# Shaping a minibinder against a Fibrobacter NERD domain

A tryptophan sits on one strand of the NERD domain-containing protein from Fibrobacter, amid loops and lysine-rich helices. This patch was the target for an 86-residue minibinder. All structures and binding effects described here were predicted by computer, and none was measured.

Target sequence: MNLDKVINKTVERYEKILDNYYPSFGSTGFTERNLTFNFCSCFYNIAAEKDLVIWQEVPIENSKSNKKEHFDSLIISRKAKKLYLVEAKRINSKNKIDSVESDLKRIRNNWKNINIDEETKGYSKHAVIIADIWIPHSNEKAKKAKEYLLKQFNNKFKNAIIKEVKKKNGPLTEKERYYILCYVEEL

Starting binder: GRRVEFEAEDDEDGRFVYVSVSIRLTGDEAELNREFDRLSEEFDREFDDARGRQYVMPEEGDVTFFLFFFRIRRSELERARRFFFR

The two are predicted to dock like this:
């Protein structure tokens, strides 16, 4: 699966959203959950695979934690014999970019602790980070914040896919900038 | 100068305004990040219907900016101003 194609379709979907409607107010519209949903939906459409598995909030077995932990999404392609563990992140600071490294470590250490069969455990494993940077302004401070975060992400995660969601119309046409970022690591 | 810069611009829909707030701070990065999290959570509670996002942008000399960018109803503008200048 070429994730560049999946991200391009995800960006097109977000362009239609921002062109026609602003999905929510405050922090609830551009959520990690919507990011994983739209990514997985676009992945499903491009894969054109009858038996593709997509599951959200995948439990991780951890007998030493009082908290139930989950991966955000799981994609299993039986056709490609590939397993994708997806974590979403909304980025507004360097600390959030640094936490992507923690998310990757969490996937590396825990992918075996999900309830999949032995055949699927033999598939090639991919950690996928899907992230956004949303800047609902275009003044000089907003431009500097955007440039800073994109530079920091690109320096840490080589060959990441970074795409701008291009607005045509909508309530923040001149002031809003939205980026979708994707980093993939084979385990 | 001032620690807080508050700017408002009208939306084409006259019921709304775009607000840009810049808070200039100096200090320990770990403590400033905790303060940012606290202030961001408080803002999200007080303005749960505002279309907005908050950022931390470091600068040289131990200066850090907290940046709040949001769109609110014009009727809420003075309440937002009071929130940042309290």
């Amino acid at each position: 699966m070429n994730l560049d194609k999946v991200i391009n379709k995800t960006v097109e979907r977000y362009e239609k959203i921002l062109d026609n409607y602003y999905p929510s107010f405050g922090s609830t519209g551009f959520t990690e959950r919507n990011l994983t949903f739209n990514f997985c939906s676009c992945f499903y459409n491009i894969a054109a695979e009858k038996d593709l598995v997509i599951w959200q909030e995948v439990p991780i077995e951890n007998s030493k934690s009082n908290k139930k932990e989950h991966f955000d999404s799981l994609i299993i392609s039986r056709k490609a014999k590939k397993l994708y563990l997806v974590e979403a992140k909304r980025i507004n600071s360097k600390n959030k970019i640094d936490s992507v490294e923690s998310d990757l470590k969490r996937i590396r250490n825990n992918w075996k602790n999900i309830n999949i069969d032995e055949e699927t455990k033999g598939y090639s494993k991919h950690a996928v980070i899907i992230a956004d940077i949303w800047i609902p302004h275009s003044n000089e401070k907003a431009k500097k914040a955007k440039e800073y975060l994109l530079k920091q992400f690109n320096n840490k995660f080589k060959n990441a896919i970074i795409k701008e969601v291009k607005k045509k119309n909508g309530p923040l046409t001149e002031k809003e900038r939205y980026y979708i970022l994707c980093y993939v690591e084979e385990l | 100068g001032r620690r807080v810069e508050f700017e408002a611009e009208d939306d084409e829909d006259g019921r709304f305004v775009y607000v840009s707030v810049s808070i200039r701070l100096t200090g320990d990065e770990a403590e400033l990040n905790r303060e940012f999290d606290r202030l961001s959570e408080e803002f999200d509670r007080e303005f749960d219907d505002a279309r907005g996002r908050q950022y931390v942008m470091p600068e040289e000399g131990d200066v850090t900016f907290f940046l709040f960018f949001f769109r609110i109803r014009r009727s809420e503008l003075e309440r937002a101003r009071r929130f940042f200048f309290r």

The binder began with its sheet against the site, its Y55 hydrogen-bonded to the backbone of that tryptophan, the target's W134. Each trial altered the incumbent, the best design so far. All changes were to the binder.

## Trial 1: E9Q + E29Y

E9, on the first strand, formed a salt bridge with the target's K175, while E29, on the first helix, had no stable contact. With E9Q + E29Y, the design came out behind in the prediction. It could not be docked reliably, and neither change can be blamed individually.

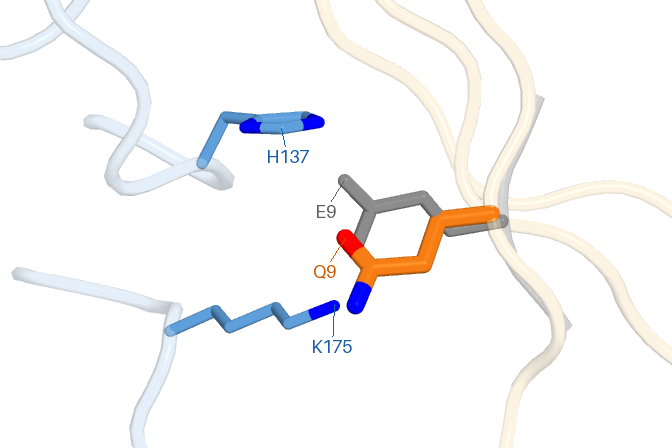
E9Q near the target's H137 and K175, with the old side chain gray, the new one orange and target residues blue. Dashes in these pictures mark polar contacts in a single prediction; the discussion ignores those that don't recur across predictions.

## Trial 2: F65Y

F65, on the fourth strand, rested against the target's K141. F65Y outperformed the start in silico by a wide margin and became the incumbent. The tyrosine itself made no lasting contact, but the binder shifted, and its E5 and E7 formed salt bridges with K141. The added hydroxyl may have helped indirectly, by favoring this pose.

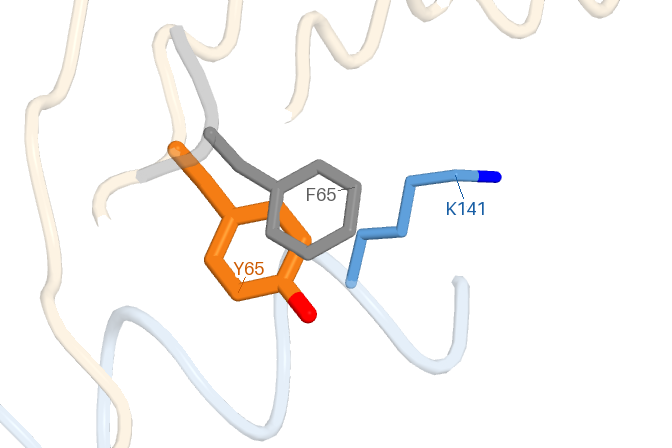
F65Y with the target's K141.

## Trial 3: S20D

On the second strand, S20 lay against the target's H137 and hydrogen-bonded to N139. S20D underperformed the incumbent in silico. Aspartate kept the hydrogen bond but lost the H137 contact, suggesting that a small, neutral side chain fits better here.

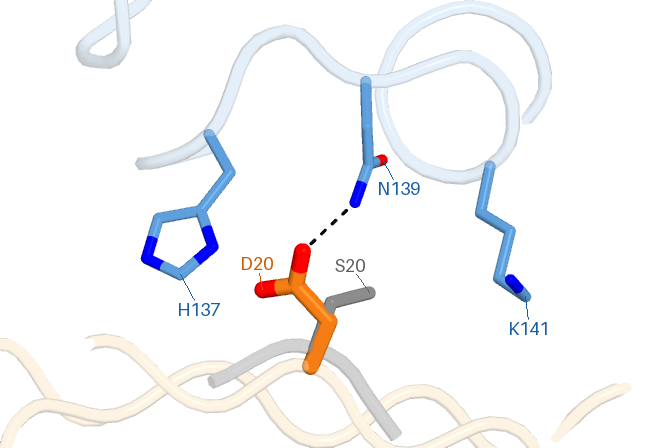
S20D with the target's H137, N139 and K141.

## Trial 4: R71E

R71, on the fourth strand, only grazed the target's Y22. Reversing its charge left the design far behind in the prediction. Glutamate found no steady partner. So small a contact loss hardly explains the result, though a negative charge may be unwelcome here.

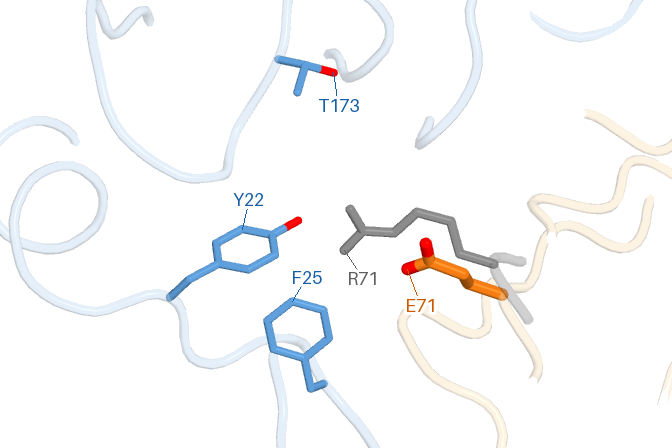
R71E with the target's Y22, F25 and T173.

## Trial 5: E9A

This change replaced the glutamate paired with the target's K175. E9A underperformed badly in silico. Alanine made no stable contact, the pose moved, and the binder also lost its E7–K141 salt bridge and S20–N139 hydrogen bond. The E9 charge pair probably helped hold the sheet in position.

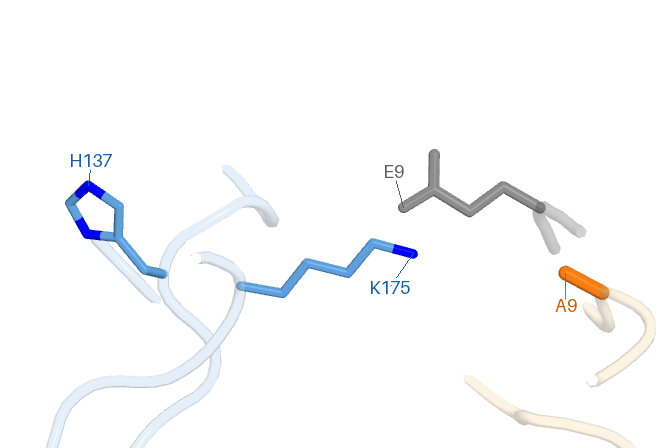
E9A with the target's H137 and K175.

## Trial 6: E29L

In the incumbent's pose, the helix residue E29 formed a salt bridge with the target's K94, although it also lay near the like-charged D98. The leucine variant came out far behind in the prediction. L29 had no consistent partner, and the binder shifted, losing its Q54 hydrogen bond to the target's W134. The attraction to K94 may have outweighed the repulsion.

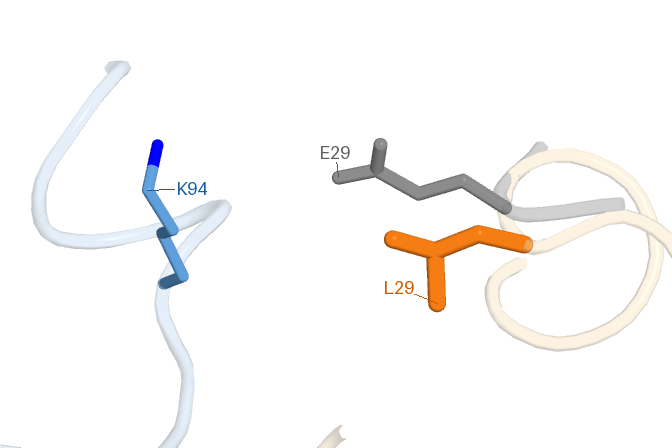
E29L with the target's K94.

## Trial 7: E7D + R53Y

E7, on the first strand, paired with the target's K141, and the loop residue R53 touched G26. In silico, E7D + R53Y underperformed severely. No trustworthy pose emerged, so it is unclear whether the shorter acid, the aromatic ring or both were responsible.

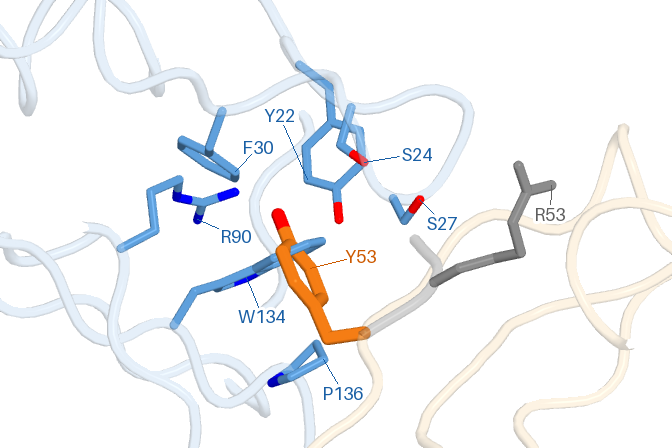
R53Y, with the variant laid onto the earlier design's pose, among target residues including Y22, R90 and W134.

## Trial 8: P58F + E60D

On the third strand, P58 sat against the target's helical A145 and Y148, while E60 just brushed K144. P58F + E60D came out ahead in the prediction and was carried forward.

Phenylalanine stretched across K141, K144, A145 and Y148, and D60 formed a salt bridge with K144. The binder's Y65 now touched K141, though E7 lost its bridge there. Lysines offer both a greasy stem and a charged tip, which a ring and an acid plausibly exploited together. This trial could not divide the credit.

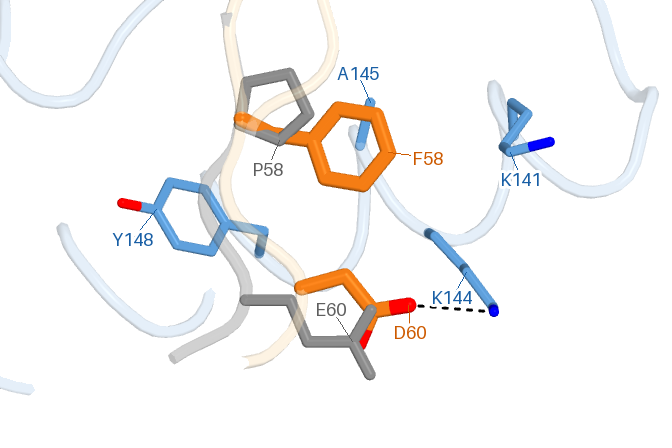
P58F + E60D with the target's K141, K144, A145 and Y148.

## Trial 9: E12D

The loop residue E12 skimmed the target's P171. Shortening it to aspartate left the design level in the prediction, and the incumbent stayed. D12 made the same faint contact, as might be expected at the rim of an interface.

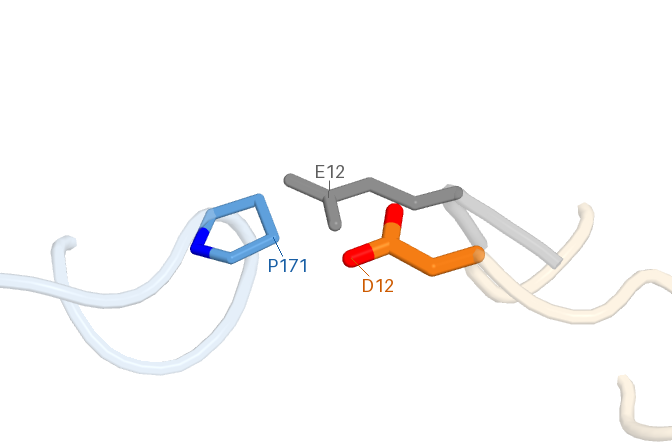
E12D with the target's P171.

## Trial 10: R51Q + E59I

R51, in a loop, leaned on the target's F25, and E59, on the third strand, on Y148. R51Q + E59I roughly matched the incumbent in silico and was not kept. Both replacements retained those contacts, which apparently did not require charge.

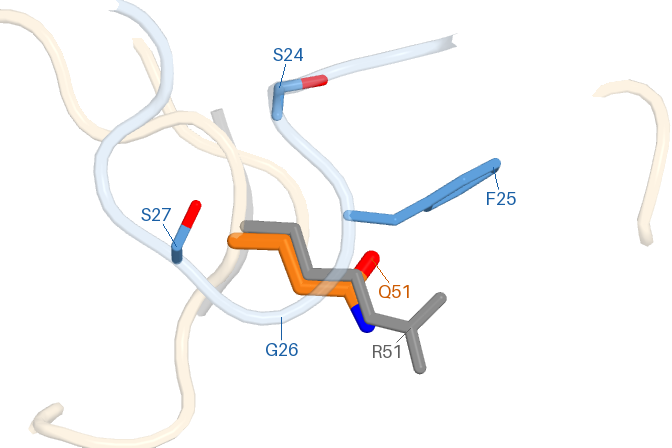
R51Q with the target's S24, F25, G26 and S27.

## Trial 11: E59D + R71M

E59 lay against the target's Y148, while R71 by now hydrogen-bonded to Y22 and touched both Y22 and F25. The prediction put E59D + R71M about even with the incumbent, which remained. D59 added a hydrogen bond to Y148, and M71 scarcely reached Y22. Either the effects canceled or both were small.

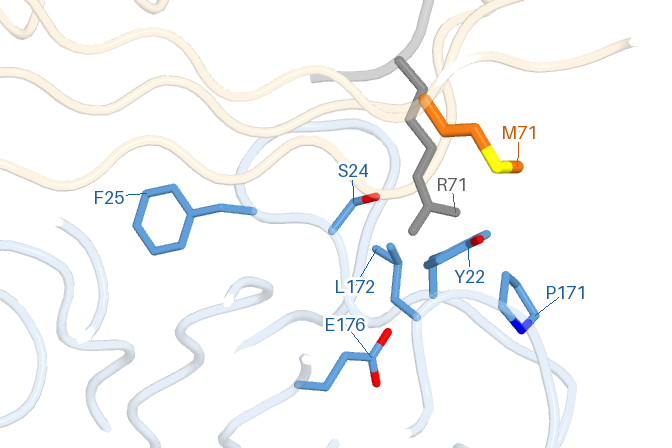
R71M with target residues including Y22, F25 and E176.

## Trial 12: E9R

Here arginine replaced the acid in the salt bridge with the target's K175. The design came out behind in the prediction. R9 made no lasting contact, and the binder's S20 again lost its bond to N139. Like alanine, arginine cannot pair with lysine, so the missing acid is the likely common cause.

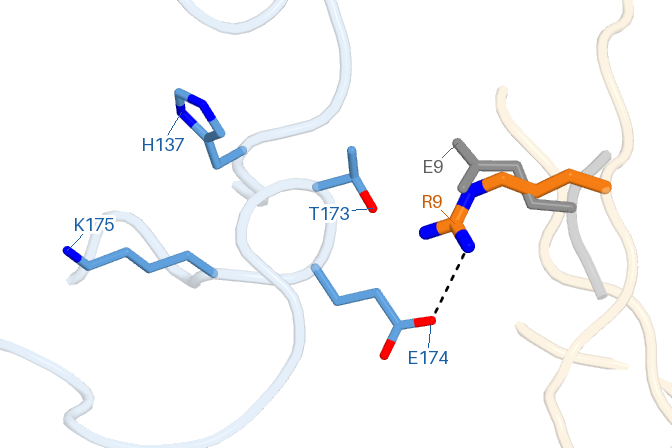
E9R with the target's H137, T173, E174 and K175.

## Trial 13: R53M

In its loop, R53 now had only a glancing contact with the target's W134. R53M performed about the same in silico and was set aside. M53 gained a backbone-to-backbone hydrogen bond with F25, and the binder's R71 traded its F25 contact for a salt bridge with E176, to no evident net benefit.

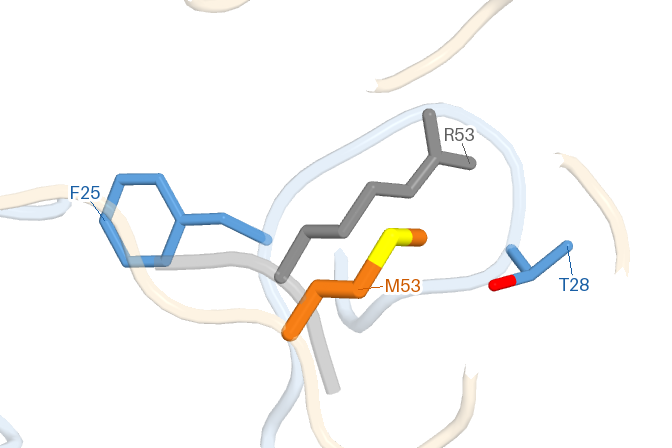
R53M with the target's F25 and T28.

## Trial 14: Q54Y

Q54, on the third strand, hydrogen-bonded to the backbone of the target's W134 and nestled against W134 and P136. Q54Y underperformed in silico. Tyrosine preserved those contacts and added N92 and the I91 backbone, so the contacts offer no clear explanation. Its bulk may have displaced the binder's V56, which left I135 for other partners.

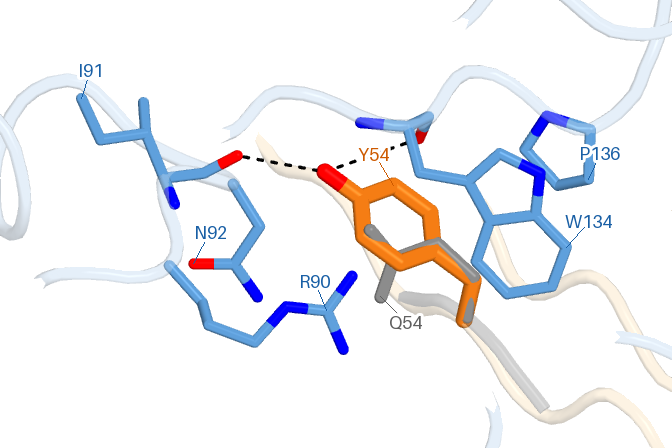
Q54Y with the target's R90, I91, N92, W134 and P136.

## Trial 15: E12L + E59G

E12 lightly touched the target's P171 from its loop, and E59 rested on Y148. With E12L + E59G, the design was neither ahead nor behind in the prediction, so the incumbent stood. Leucine settled onto P171, while glycine nearly lost Y148. Together with the earlier swaps, this suggests both positions are tolerant.

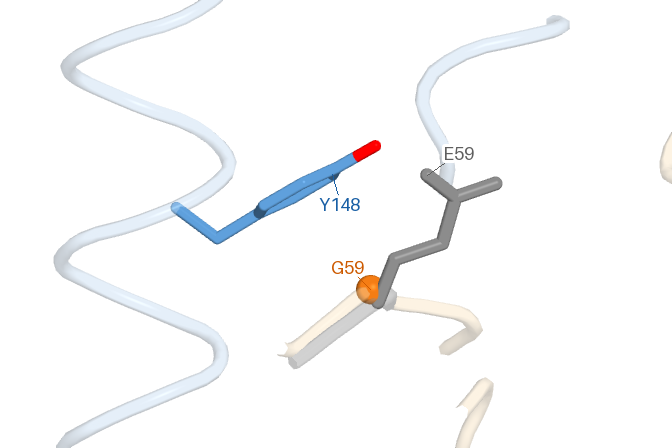
E59G with the target's Y148.

## Trial 16: F58T

F58 spanned the target's K141, K144, A145 and Y148. Threonine in its place came out behind in the prediction. T58 reached only A145 and Y148, and the pose moved, breaking the D60–K144 salt bridge and pulling the binder's Y65 and L67 off K141. The large ring therefore seems to contribute, perhaps partly by positioning its neighbors.

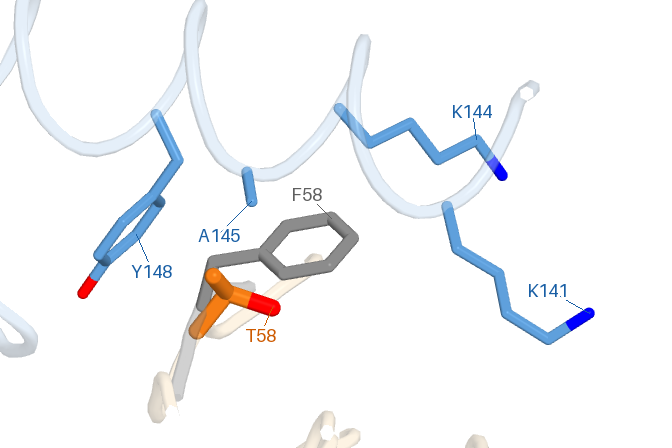
F58T with the target's K141, K144, A145 and Y148.

## The final design

The best design was that of trial 8, carrying P58F + E60D + F65Y. It far outperformed the start in silico, and its interface was modelled with confidence.

Final binder: GRRVEFEAEDDEDGRFVYVSVSIRLTGDEAELNREFDRLSEEFDREFDDARGRQYVMFEDGDVTYFLFFFRIRRSELERARRFFFR

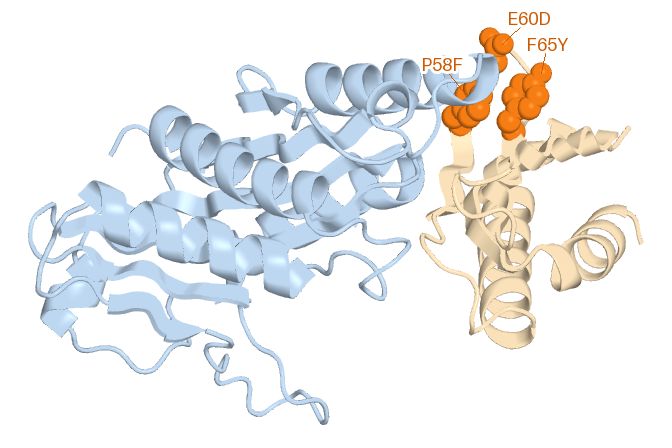
The final complex, with the target pale blue, the binder pale orange and side chains that differ from the start as orange spheres.

## What this target wants

The predictions favor acids facing the target's lysines: binder E9 at K175 most clearly, with E5 at K141 and D60 at K144. They also favor a large aromatic at binder position 58 against the K141–Y148 helix, and tyrosine over phenylalanine at 65.

In the modelled core, the binder's Y55 and M57 made backbone hydrogen bonds with the target's N92, V56 covered I135, and F69 lay on P136, H137 and A142. These positions were never varied. Nearby, the predictions prefer the modest polar side chains of S20 and Q54, while binder positions 12, 51 and 59 look flexible.

The changes to avoid, by these predictions, are removing the acid at 9, adding one at 20 or 71, shrinking 58 to threonine and enlarging 54 to tyrosine. Leucine at 29 was also costly, although E29 was not among the final contacts.